Antibody design against a Cytophagales DUF86 protein

The target was a DUF86 domain-containing protein from Cytophagales, possibly a single domain of a longer chain. The site was a largely helical surface where acidic side chains and glutamines surrounded a few hydrophobic residues. The binder was an antibody Fv. All structures and effects on binding described here were predicted by computer, and none was measured.

Target sequence: MTPGEDLVHLQNIAQNILEIEGYLQEVDDYDNFTTDEADRAMIYDLLGQIGVAASLLSDDFKNQYEEIDFRVLESLRNAAYNEEMEIYHHPVWHIISKDLPYIREKIFDVKTKLEEQMDIEGGNTI

Starting design: VH: EVQLQESGPGLVKPGGSLSLSCAASGFTFSNYQMSWVRQTPERGLEWVAYITRKGKTRYAPSTVKGRFTVSRDNAKNTLYLQMNSLTSEDTAVYYCAASYFIKPYYFEYWGQGTLVTVSS VL: DIQMTQSPASLSASVGDRVTITCRASENIYFILAWYQQKPGKSPKLLVYNANNLEEGVPSRFSGSGSGTDFSLTISSLQPEDFATYYCQHGYKIPWTFGSGTKLEIK

In silico complex, binder last:
């Protein structure tokens, strides 16, 4: 089990998912997603941060937790930089409305298990 | 200085209606999700409803049973709760509470509370 | 609905004691849990969010821990002003629910 760095990146992913869900309290359908440009830009930024954190996870970690499709998460790291964001709105909405709830559960479950394991061993958490 | 102030106490007969308001100051009201939370000695704290900064609402379904309506006026920095078909089980202290919109799960600011009494 | 079970219902302790209050959720809420302090005649005050994040302005003697279904709030050195009732609350899914409270009395 990779000690401190992988857990920190996973914690960042989990926090960014929670923040996206805060925006989704308001942005709750595709029409709102297409018309609320400010909230959409913030959601794209948070997805990009998830992508960066996922790309920083070790290969050993990604192999151990194959139930999470980290390649999908990593593909989001350039989301905030993509100048053609309107072209990608419908696929991005599919990710946040359909895929993210399943990914969230798996991310939260792994984070919980790792934090419990670190507590038992006297962990290196911050 | 953040302040949330609920309207004064209310006494209502069963089956009646009452409107509550909550005046906010000291923060950017339009950036906060607003909630109503009520409290009794017997049942403790109960979340009643929230309204998002742009007006989307959610209710505790078993608690309110379609009798309550939450609304807000961002121009007046005011949160409202319309309560209809009241019963004695609705007797409680009612708090308004605020959550910054990207952390909507937790109540950062609370009003002083106002007592609603439903009694024959 | 997710039920939040707090224990003990009441607790007496002396100034300077370390006290721990527990909260159990009836299903997995991961880390989406808050702790509130309420003094007599006052409204609740947020102490801890996301299970272990201390709210701004809360003394460092307070700490939260746990994840999944089992959570605790610890006061490392009890002060006279910590006499209050403490509530846990989950924000994982609607309806959001609170624990029944733990009344902390100072001997």
């Amino acid at each position: 089990m990779t000690p401190g760095e992988d857990l920190v990146h996973l914690q960042n992913i989990a926090q960014n998912i929670l923040e996206i869900e805060g925006y989704l309290q308001e942005v709750d359908d595709y029409d709102n997603f297409t018309t609320d440009e400010a909230d959409r830009a913030m959601i794209y930024d948070l997805l990009g941060q998830i992508g960066v954190a996922a790309s920083l996870l070790s290969d050993d970690f990604k192999n151990q937790y194959e139930e999470i499709d980290f390649r999908v998460l990593e593909s989001l790291r350039n989301a905030a930089y993509n100048e053609e964001m309107e072209i990608y709105h419908h696929p991005v909405w599919h990710i946040i409305s359909k895929d993210l709830p399943y990914i969230r559960e798996k991310i939260f479950d792994v984070k919980t298990k790792l934090e419990e394991q670190m507590d038992i061993e006297g962990g290196n958490t911050i | 200085e953040v302040q949330l102030q609920e309207s004064g106490p209310g006494l209502v007969k069963p089956g009646g209606s009452l409107s509550l308001s909550c005046a906010a100051s000291g923060f950017t009201f339009s950036n906060y999700q607003m909630s109503w939370v009520r409290q009794t000695p017997e049942r403790g704290l109960e979340w009643v409803a929230y309204i998002t900064r742009k007006g989307k609402t959610r209710y505790a379904p078993s608690t309110v049973k379609g009798r309550f309506t939450v609304s807000r006026d961002n121009a007046k920095n005011t949160l409202y709760l319309q309560m209809n078909s009241l019963t004695s089980e609705d007797t409680a202290v009612y708090y308004c509470a605020a959550s910054y919109f990207i952390k909507p799960y937790y109540f950062e600011y609370w009003g002083q509370g106002t007592l609603v009494t439903v009694s024959s | 609905d997710i039920q939040m079970t707090q224990s003990p219902a009441s607790l007496s302790a002396s100034v300077g004691d370390r006290v721990t209050i527990t909260c159990r959720a009836s299903e997995n809420i991961y880390f989406i849990l808050a702790w509130y302090q309420q003094k007599p005649g006052k409204s609740p005050k947020l102490l801890v969010y996301n299970a272990n994040n201390l709210e701004e302005g809360v003394p460092s003697r307070f700490s939260g821990s746990g994840s999944g279904t089992d959570f605790s709030l610890t006061i490392s050195s009890l002060q006279p002003e910590d006499f209050a009732t403490y509530y846990c609350q989950h924000g994982y899914k609607i309806p959001w629910t609170f624990g029944s409270g733990t009344k902390l009395e100072i001997k």

Numbering runs sequentially along each chain rather than following an antibody scheme. Binder residues are marked heavy or light, and unmarked residues belong to the target. At the start, heavy CDR-H2 faced Gln25, Glu26, Asp28, Asp36 and Asp39, while CDR-H3 lay along the helix from Leu18 to Gln25. The light chain spanned Ala14, Gln15 and Leu18 and a second helical stretch around Phe108. Each step was made on the incumbent, the best design up to that point, and compared with it.

Step 1. Relative to the starting design, heavy Lys54 to Leu was predicted to strongly disfavor complex formation. This CDR-H2 lysine had formed salt bridges with Asp36 and Asp39 and rested against Glu26, to which its backbone was hydrogen bonded. With leucine, the antibody could not be placed reliably on the target. A greasy, uncharged side chain was probably a poor match for so acidic a patch, and the lysine stayed.

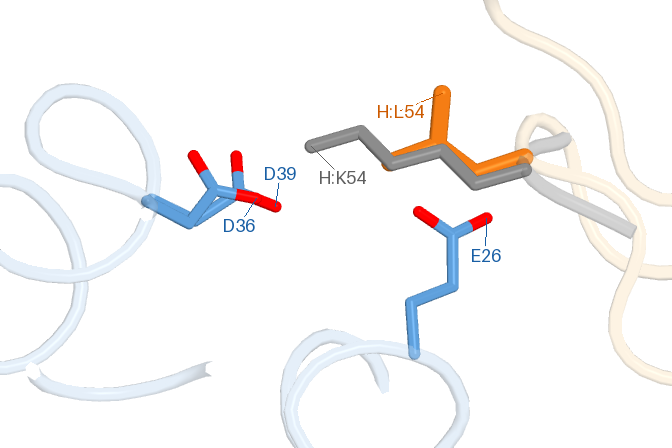
Heavy Lys54 to Leu near Glu26, Asp36 and Asp39, with the old side chain in gray, the new one in orange and target residues in blue. Throughout, dashed lines are the polar contacts of just the one model drawn; the text goes by what most predictions agree on, which may be fewer bonds.

Step 2. For predicted binding, the combination of heavy Ile102 to Thr, heavy Lys103 to Arg and heavy Pro104 to Ile was beneficial. In CDR-H3, heavy Thr102 kept the isoleucine's contact with Tyr23 and added Glu19, plausibly a better neighbor for a hydroxyl than for a hydrocarbon. Heavy Ile104 lay against Gln25, where the proline had met both Gly22 and Gln25. Heavy 103 had no persistent contact before or after, and heavy Thr52 stopped leaning on Gln25. No swap could be credited alone, and all three entered the new incumbent.

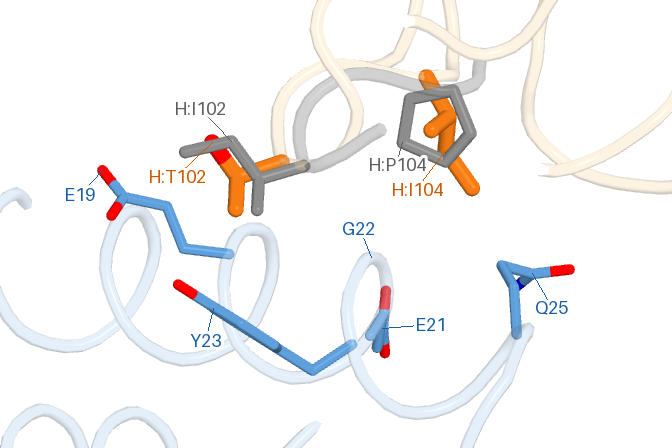
Heavy Ile102 to Thr and heavy Pro104 to Ile, shown with Glu19, Glu21, Gly22, Tyr23 and Gln25.

Step 3. When heavy Thr52 to Pro, heavy Arg53 to Leu and light Tyr30 to His were introduced together, modelled binding was greatly weakened. In CDR-H2, heavy Thr52 had hydrogen bonded to Glu26, and heavy Arg53 had held Glu26 through its backbone while forming salt bridges with Glu26 and Asp39. In CDR-L1, light Tyr30 had hydrogen bonded to Glu105 and covered Phe108 and Asp109. The variant yielded no dependable binding geometry. Losing a hydroxyl, a positive charge or aromatic surface could each have mattered, and all three swaps were dropped.

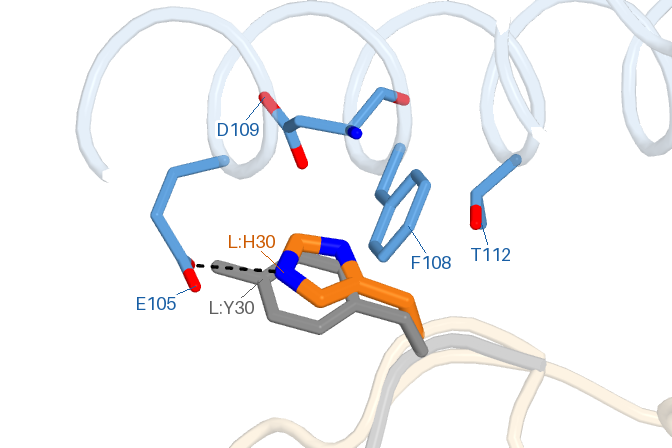
Light Tyr30 to His, shown with Glu105, Phe108, Asp109 and Thr112.

Step 4. Light Ile94 to Leu left predicted binding about level with the incumbent. Neither side chain at this CDR-L3 position engaged the target consistently. Exchanging hydrophobic isomers away from the interface presumably changed little, and the isoleucine was retained.

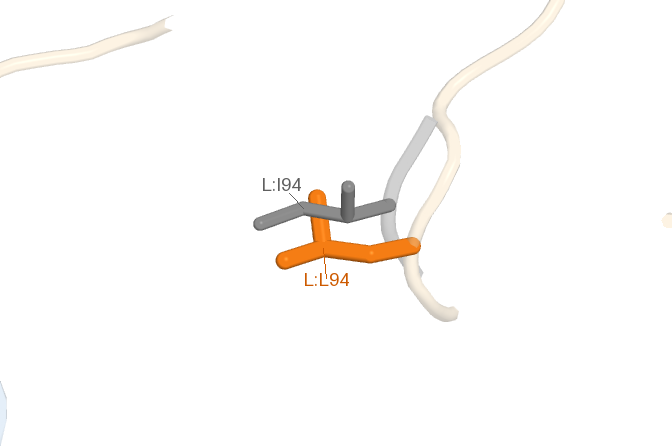
Light Ile94 to Leu, with no target residue close enough to be drawn.

Step 5. Given light Tyr30 to Val, the model expected sharply diminished binding. The tyrosine's hydrogen bond to Glu105 and its packing against Glu105, Phe108 and Asp109 gave way to a complex too uncertain to interpret. Valine has neither the ring nor the hydroxyl, so this position likely needed a long aromatic side chain with a polar tip. That reading also fitted step 3, although histidine was never tested alone. The tyrosine stayed.

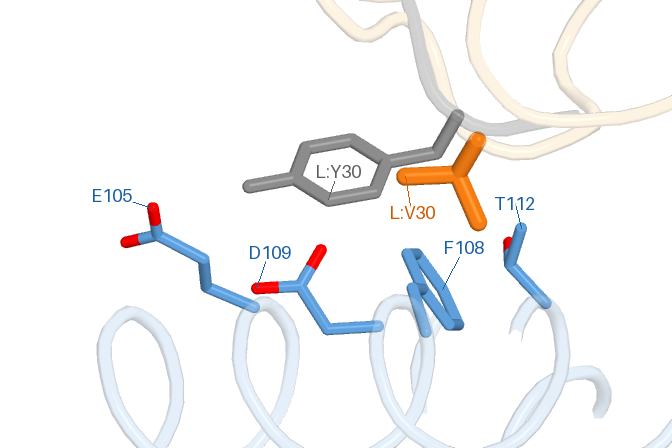
Light Tyr30 to Val, shown with Glu105, Phe108, Asp109 and Thr112.

Step 6. Relative to the incumbent, light Gly91 to Ser seemed to leave predicted complex formation essentially unaffected. This CDR-L3 position had no lasting target contact in either form. The loop apparently tolerated a small side chain without gaining from it, and the swap was not carried forward.

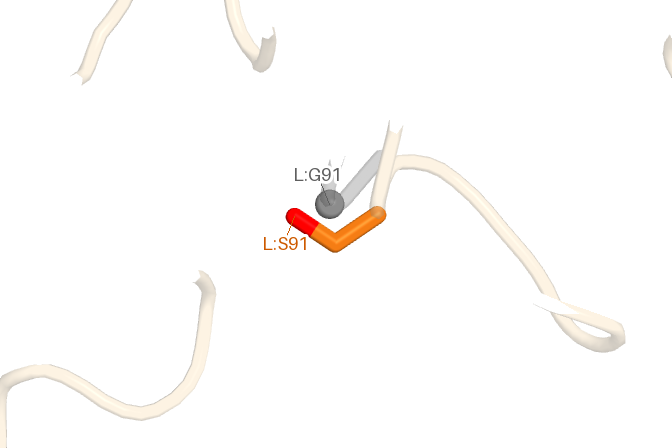
Light Gly91 to Ser, with no target residue within drawing range.

Step 7. For computed binding, heavy Thr102 to Lys was harmful. Lysine touched Glu19 and Tyr23 just as threonine had, and heavy Ile104 gained contact with Gly22, so the contacts did not explain the decline. No salt bridge to Glu19 appeared despite the added charge. A short, branched side chain may have sat better here than a long, flexible one, and threonine was kept.

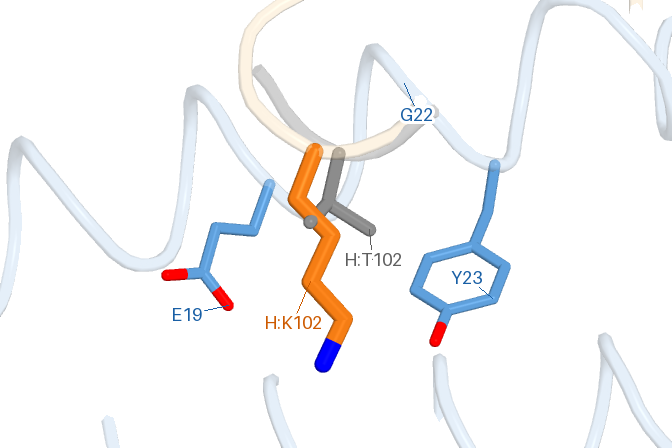
Heavy Thr102 to Lys, shown with Glu19, Gly22 and Tyr23.

Step 8. When heavy Tyr106 to Arg was introduced, predicted binding improved. The CDR-H3 tyrosine had made no regular contact, and the arginine only grazed Glu19. More changed around it: heavy Thr102 gained a hydrogen bond to Glu19, heavy Phe101 met Asp39, and heavy Thr52 settled against Glu26. Meanwhile heavy Lys54 gave up its salt bridges to Asp36 and Asp39, and heavy Tyr105 left Leu18. The benefit was probably indirect, from positive charge near an acidic surface or a better seated loop. This design became the incumbent.

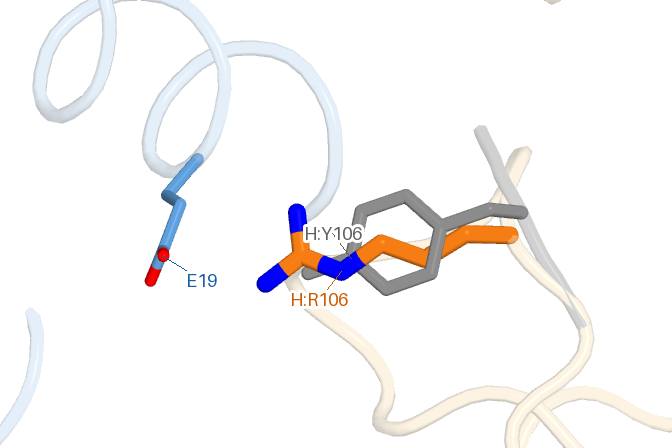
Heavy Tyr106 to Arg near Glu19, with the old binder laid onto the new pose.

Step 9. Light Asn50 to Ser brought predicted binding down against the incumbent. The CDR-L2 asparagine had both hydrogen bonded to Gln15 and nestled against it, whereas serine kept only the bond. Light Phe31 and light Asn53 also lost hold of Gln15, and heavy Thr102 lost its hydrogen bond to Glu19. The larger amide likely helped position Gln15 for its neighbors, and it was retained.

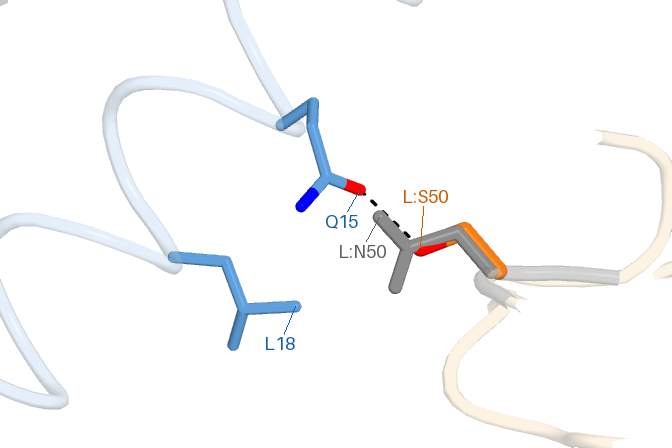
Light Asn50 to Ser, shown with Gln15 and Leu18.

Step 10. Given heavy Ile104 to Arg, binding was expected to be much diminished. Arginine still lay against Gly22 and Gln25, as isoleucine had, but hydrogen bonds disappeared between heavy Thr52 and Glu26 and between light Asn52 and Gln11. A glycine lets a partner approach a helix closely, which may have suited compact, nonpolar isoleucine or proline better than a long, charged chain. The incumbent stood.

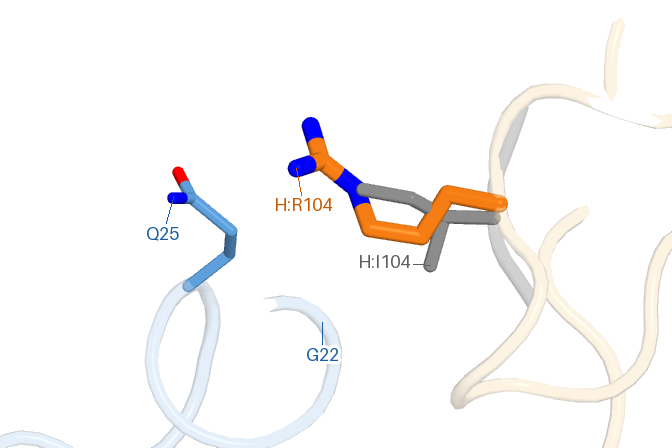
Heavy Ile104 to Arg, shown with Gly22 and Gln25.

Step 11. Relative to the incumbent, heavy Tyr100 to Thr was predicted to disfavor complex formation. The tyrosine in CDR-H3 had rested on Met42, while threonine made no sustained contact. Aromatic rings pair well with methionine, and the shorter side chain probably could not reach it. The swap was discarded.

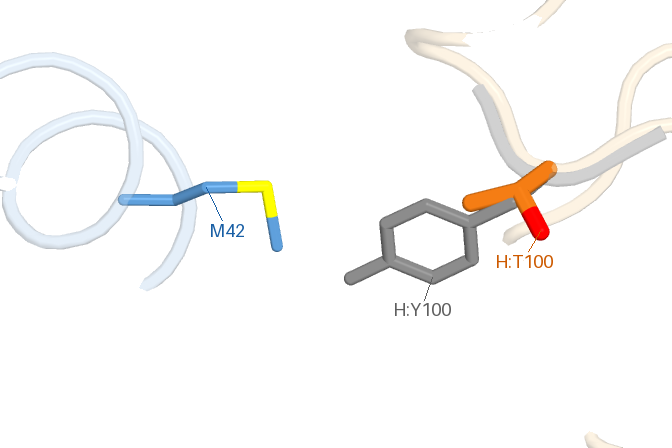
Heavy Tyr100 to Thr, shown with Met42.

Step 12. For modelled binding, heavy Phe101 to Leu was very harmful. The CDR-H3 ring had lain against Tyr23 and Asp39, but leucine met Met42 instead and the antibody shifted. Heavy Thr52 and the heavy Lys54 backbone lost their hydrogen bonds to Glu26, and heavy Thr102 lost its bond to Glu19. The flat ring likely set the register of the heavy chain in a way that hydrophobicity alone could not, so phenylalanine remained.

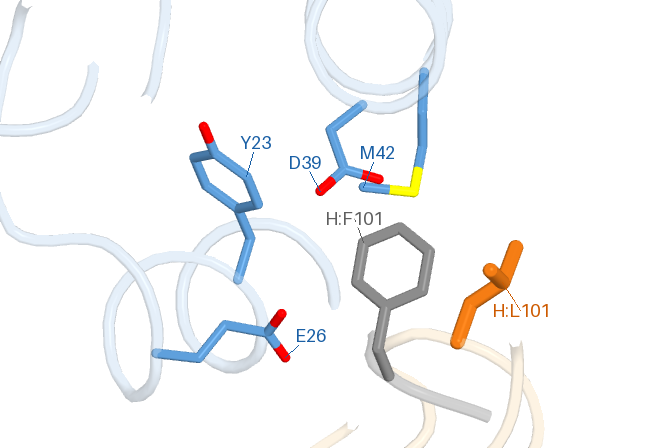
Heavy Phe101 to Leu, shown with Tyr23, Glu26, Asp39 and Met42.

Step 13. When light Phe31 to Trp was introduced, predicted binding was severely weakened. This CDR-L1 phenylalanine had bridged the two helices, touching Ala14, Gln15 and Leu18 on one and Phe108 and Lys111 on the other. Tryptophan kept only the latter side. Heavy Phe101 came away from Tyr23 and Asp39, and heavy Lys54 traded its backbone bond to Glu26 for salt bridges with Asp36 and Asp39. The indole was probably too large for the groove, and it was not adopted.

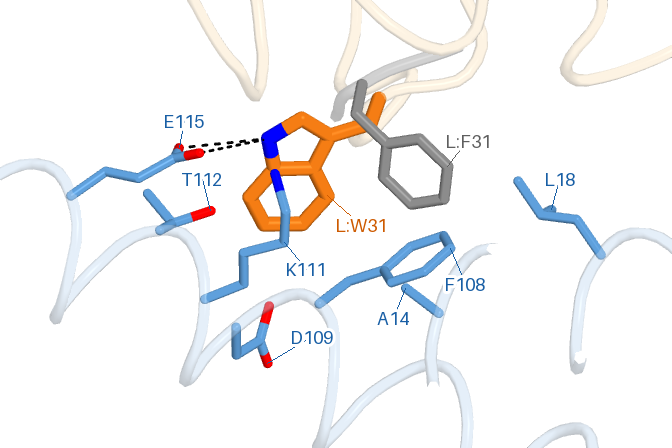
Light Phe31 to Trp, shown with Ala14, Leu18, Phe108, Lys111 and nearby target residues.

Step 14. Heavy Thr102 to Leu, heavy Arg103 to Lys and heavy Arg106 to Tyr together sent predicted binding far below the incumbent. All three had addressed Glu19, through a hydrogen bond, a salt bridge and a glancing contact, respectively. Heavy Leu102 merely touched Glu19 and Tyr23, and the other two lost steady contact. The antibody moved, separating heavy Phe101 from Asp39 and light Phe31 from Ala14 and breaking a hydrogen bond from light Tyr30 to Asp109. Heavy Lys54 regained its aspartate salt bridges and heavy Lys56 met Asp28, without compensating. Stripping Glu19 of polar partners was a likely cause, though no swap was isolated here, and none was kept.

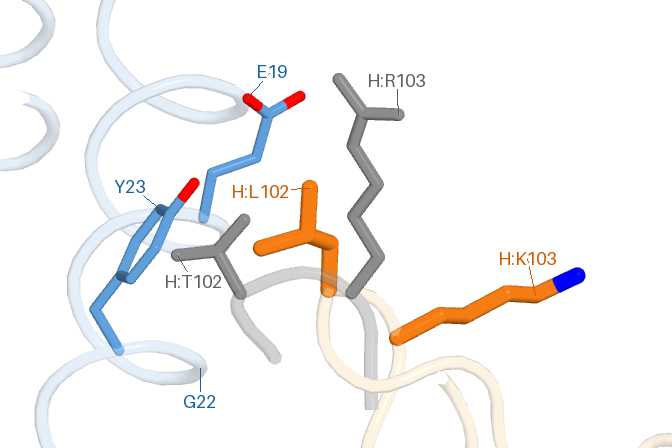
Heavy Thr102 to Leu and heavy Arg103 to Lys, shown with Glu19, Gly22 and Tyr23.

The best design overall was the incumbent from step 8, carrying heavy Thr102, Arg103, Ile104 and Arg106, all in CDR-H3. It was predicted to bind far better than the start, with a confidently modelled interface.

Final design: VH: EVQLQESGPGLVKPGGSLSLSCAASGFTFSNYQMSWVRQTPERGLEWVAYITRKGKTRYAPSTVKGRFTVSRDNAKNTLYLQMNSLTSEDTAVYYCAASYFTRIYRFEYWGQGTLVTVSS VL: DIQMTQSPASLSASVGDRVTITCRASENIYFILAWYQQKPGKSPKLLVYNANNLEEGVPSRFSGSGSGTDFSLTISSLQPEDFATYYCQHGYKIPWTFGSGTKLEIK

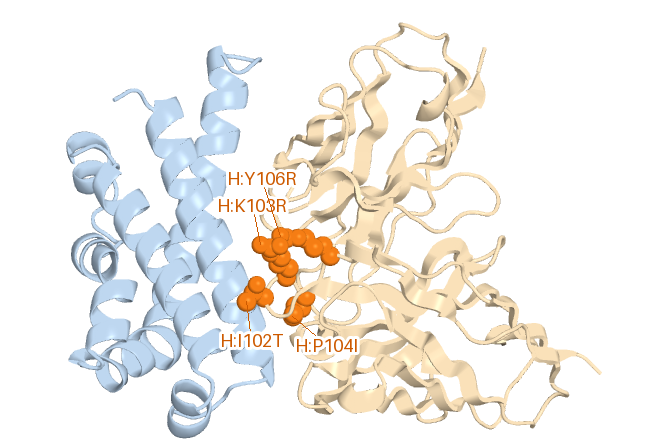
The whole final complex, with the target in pale blue, the binder in pale orange and side chains that differ from the start as orange spheres.

The predictions favored aromatic side chains of the appropriate size: light Phe31 between the helices, light Tyr30 over Phe108 and Asp109, heavy Phe101 against Tyr23 and Asp39, and heavy Tyr100 on Met42. They also favored polar and basic partners for the acids, with heavy Thr52, Arg53 and Lys54 around Glu26 and heavy Thr102, Arg103 and Arg106 near Glu19. Heavy 104 appeared to want a compact, nonpolar side chain over Gly22, and light 50 an amide beside Gln15.

The changes to avoid, on these predictions, were shrinking those aromatics, enlarging light Phe31 and putting a hydrocarbon at heavy 54. Positive charge was no general remedy, since it did harm at heavy 102 and 104, and the salt bridges of heavy Lys54 returned in much poorer designs. Conservative swaps at light 91 and 94 offered nothing. The favored binder gave Glu19 and Glu26 polar partners while keeping its aromatic rings seated.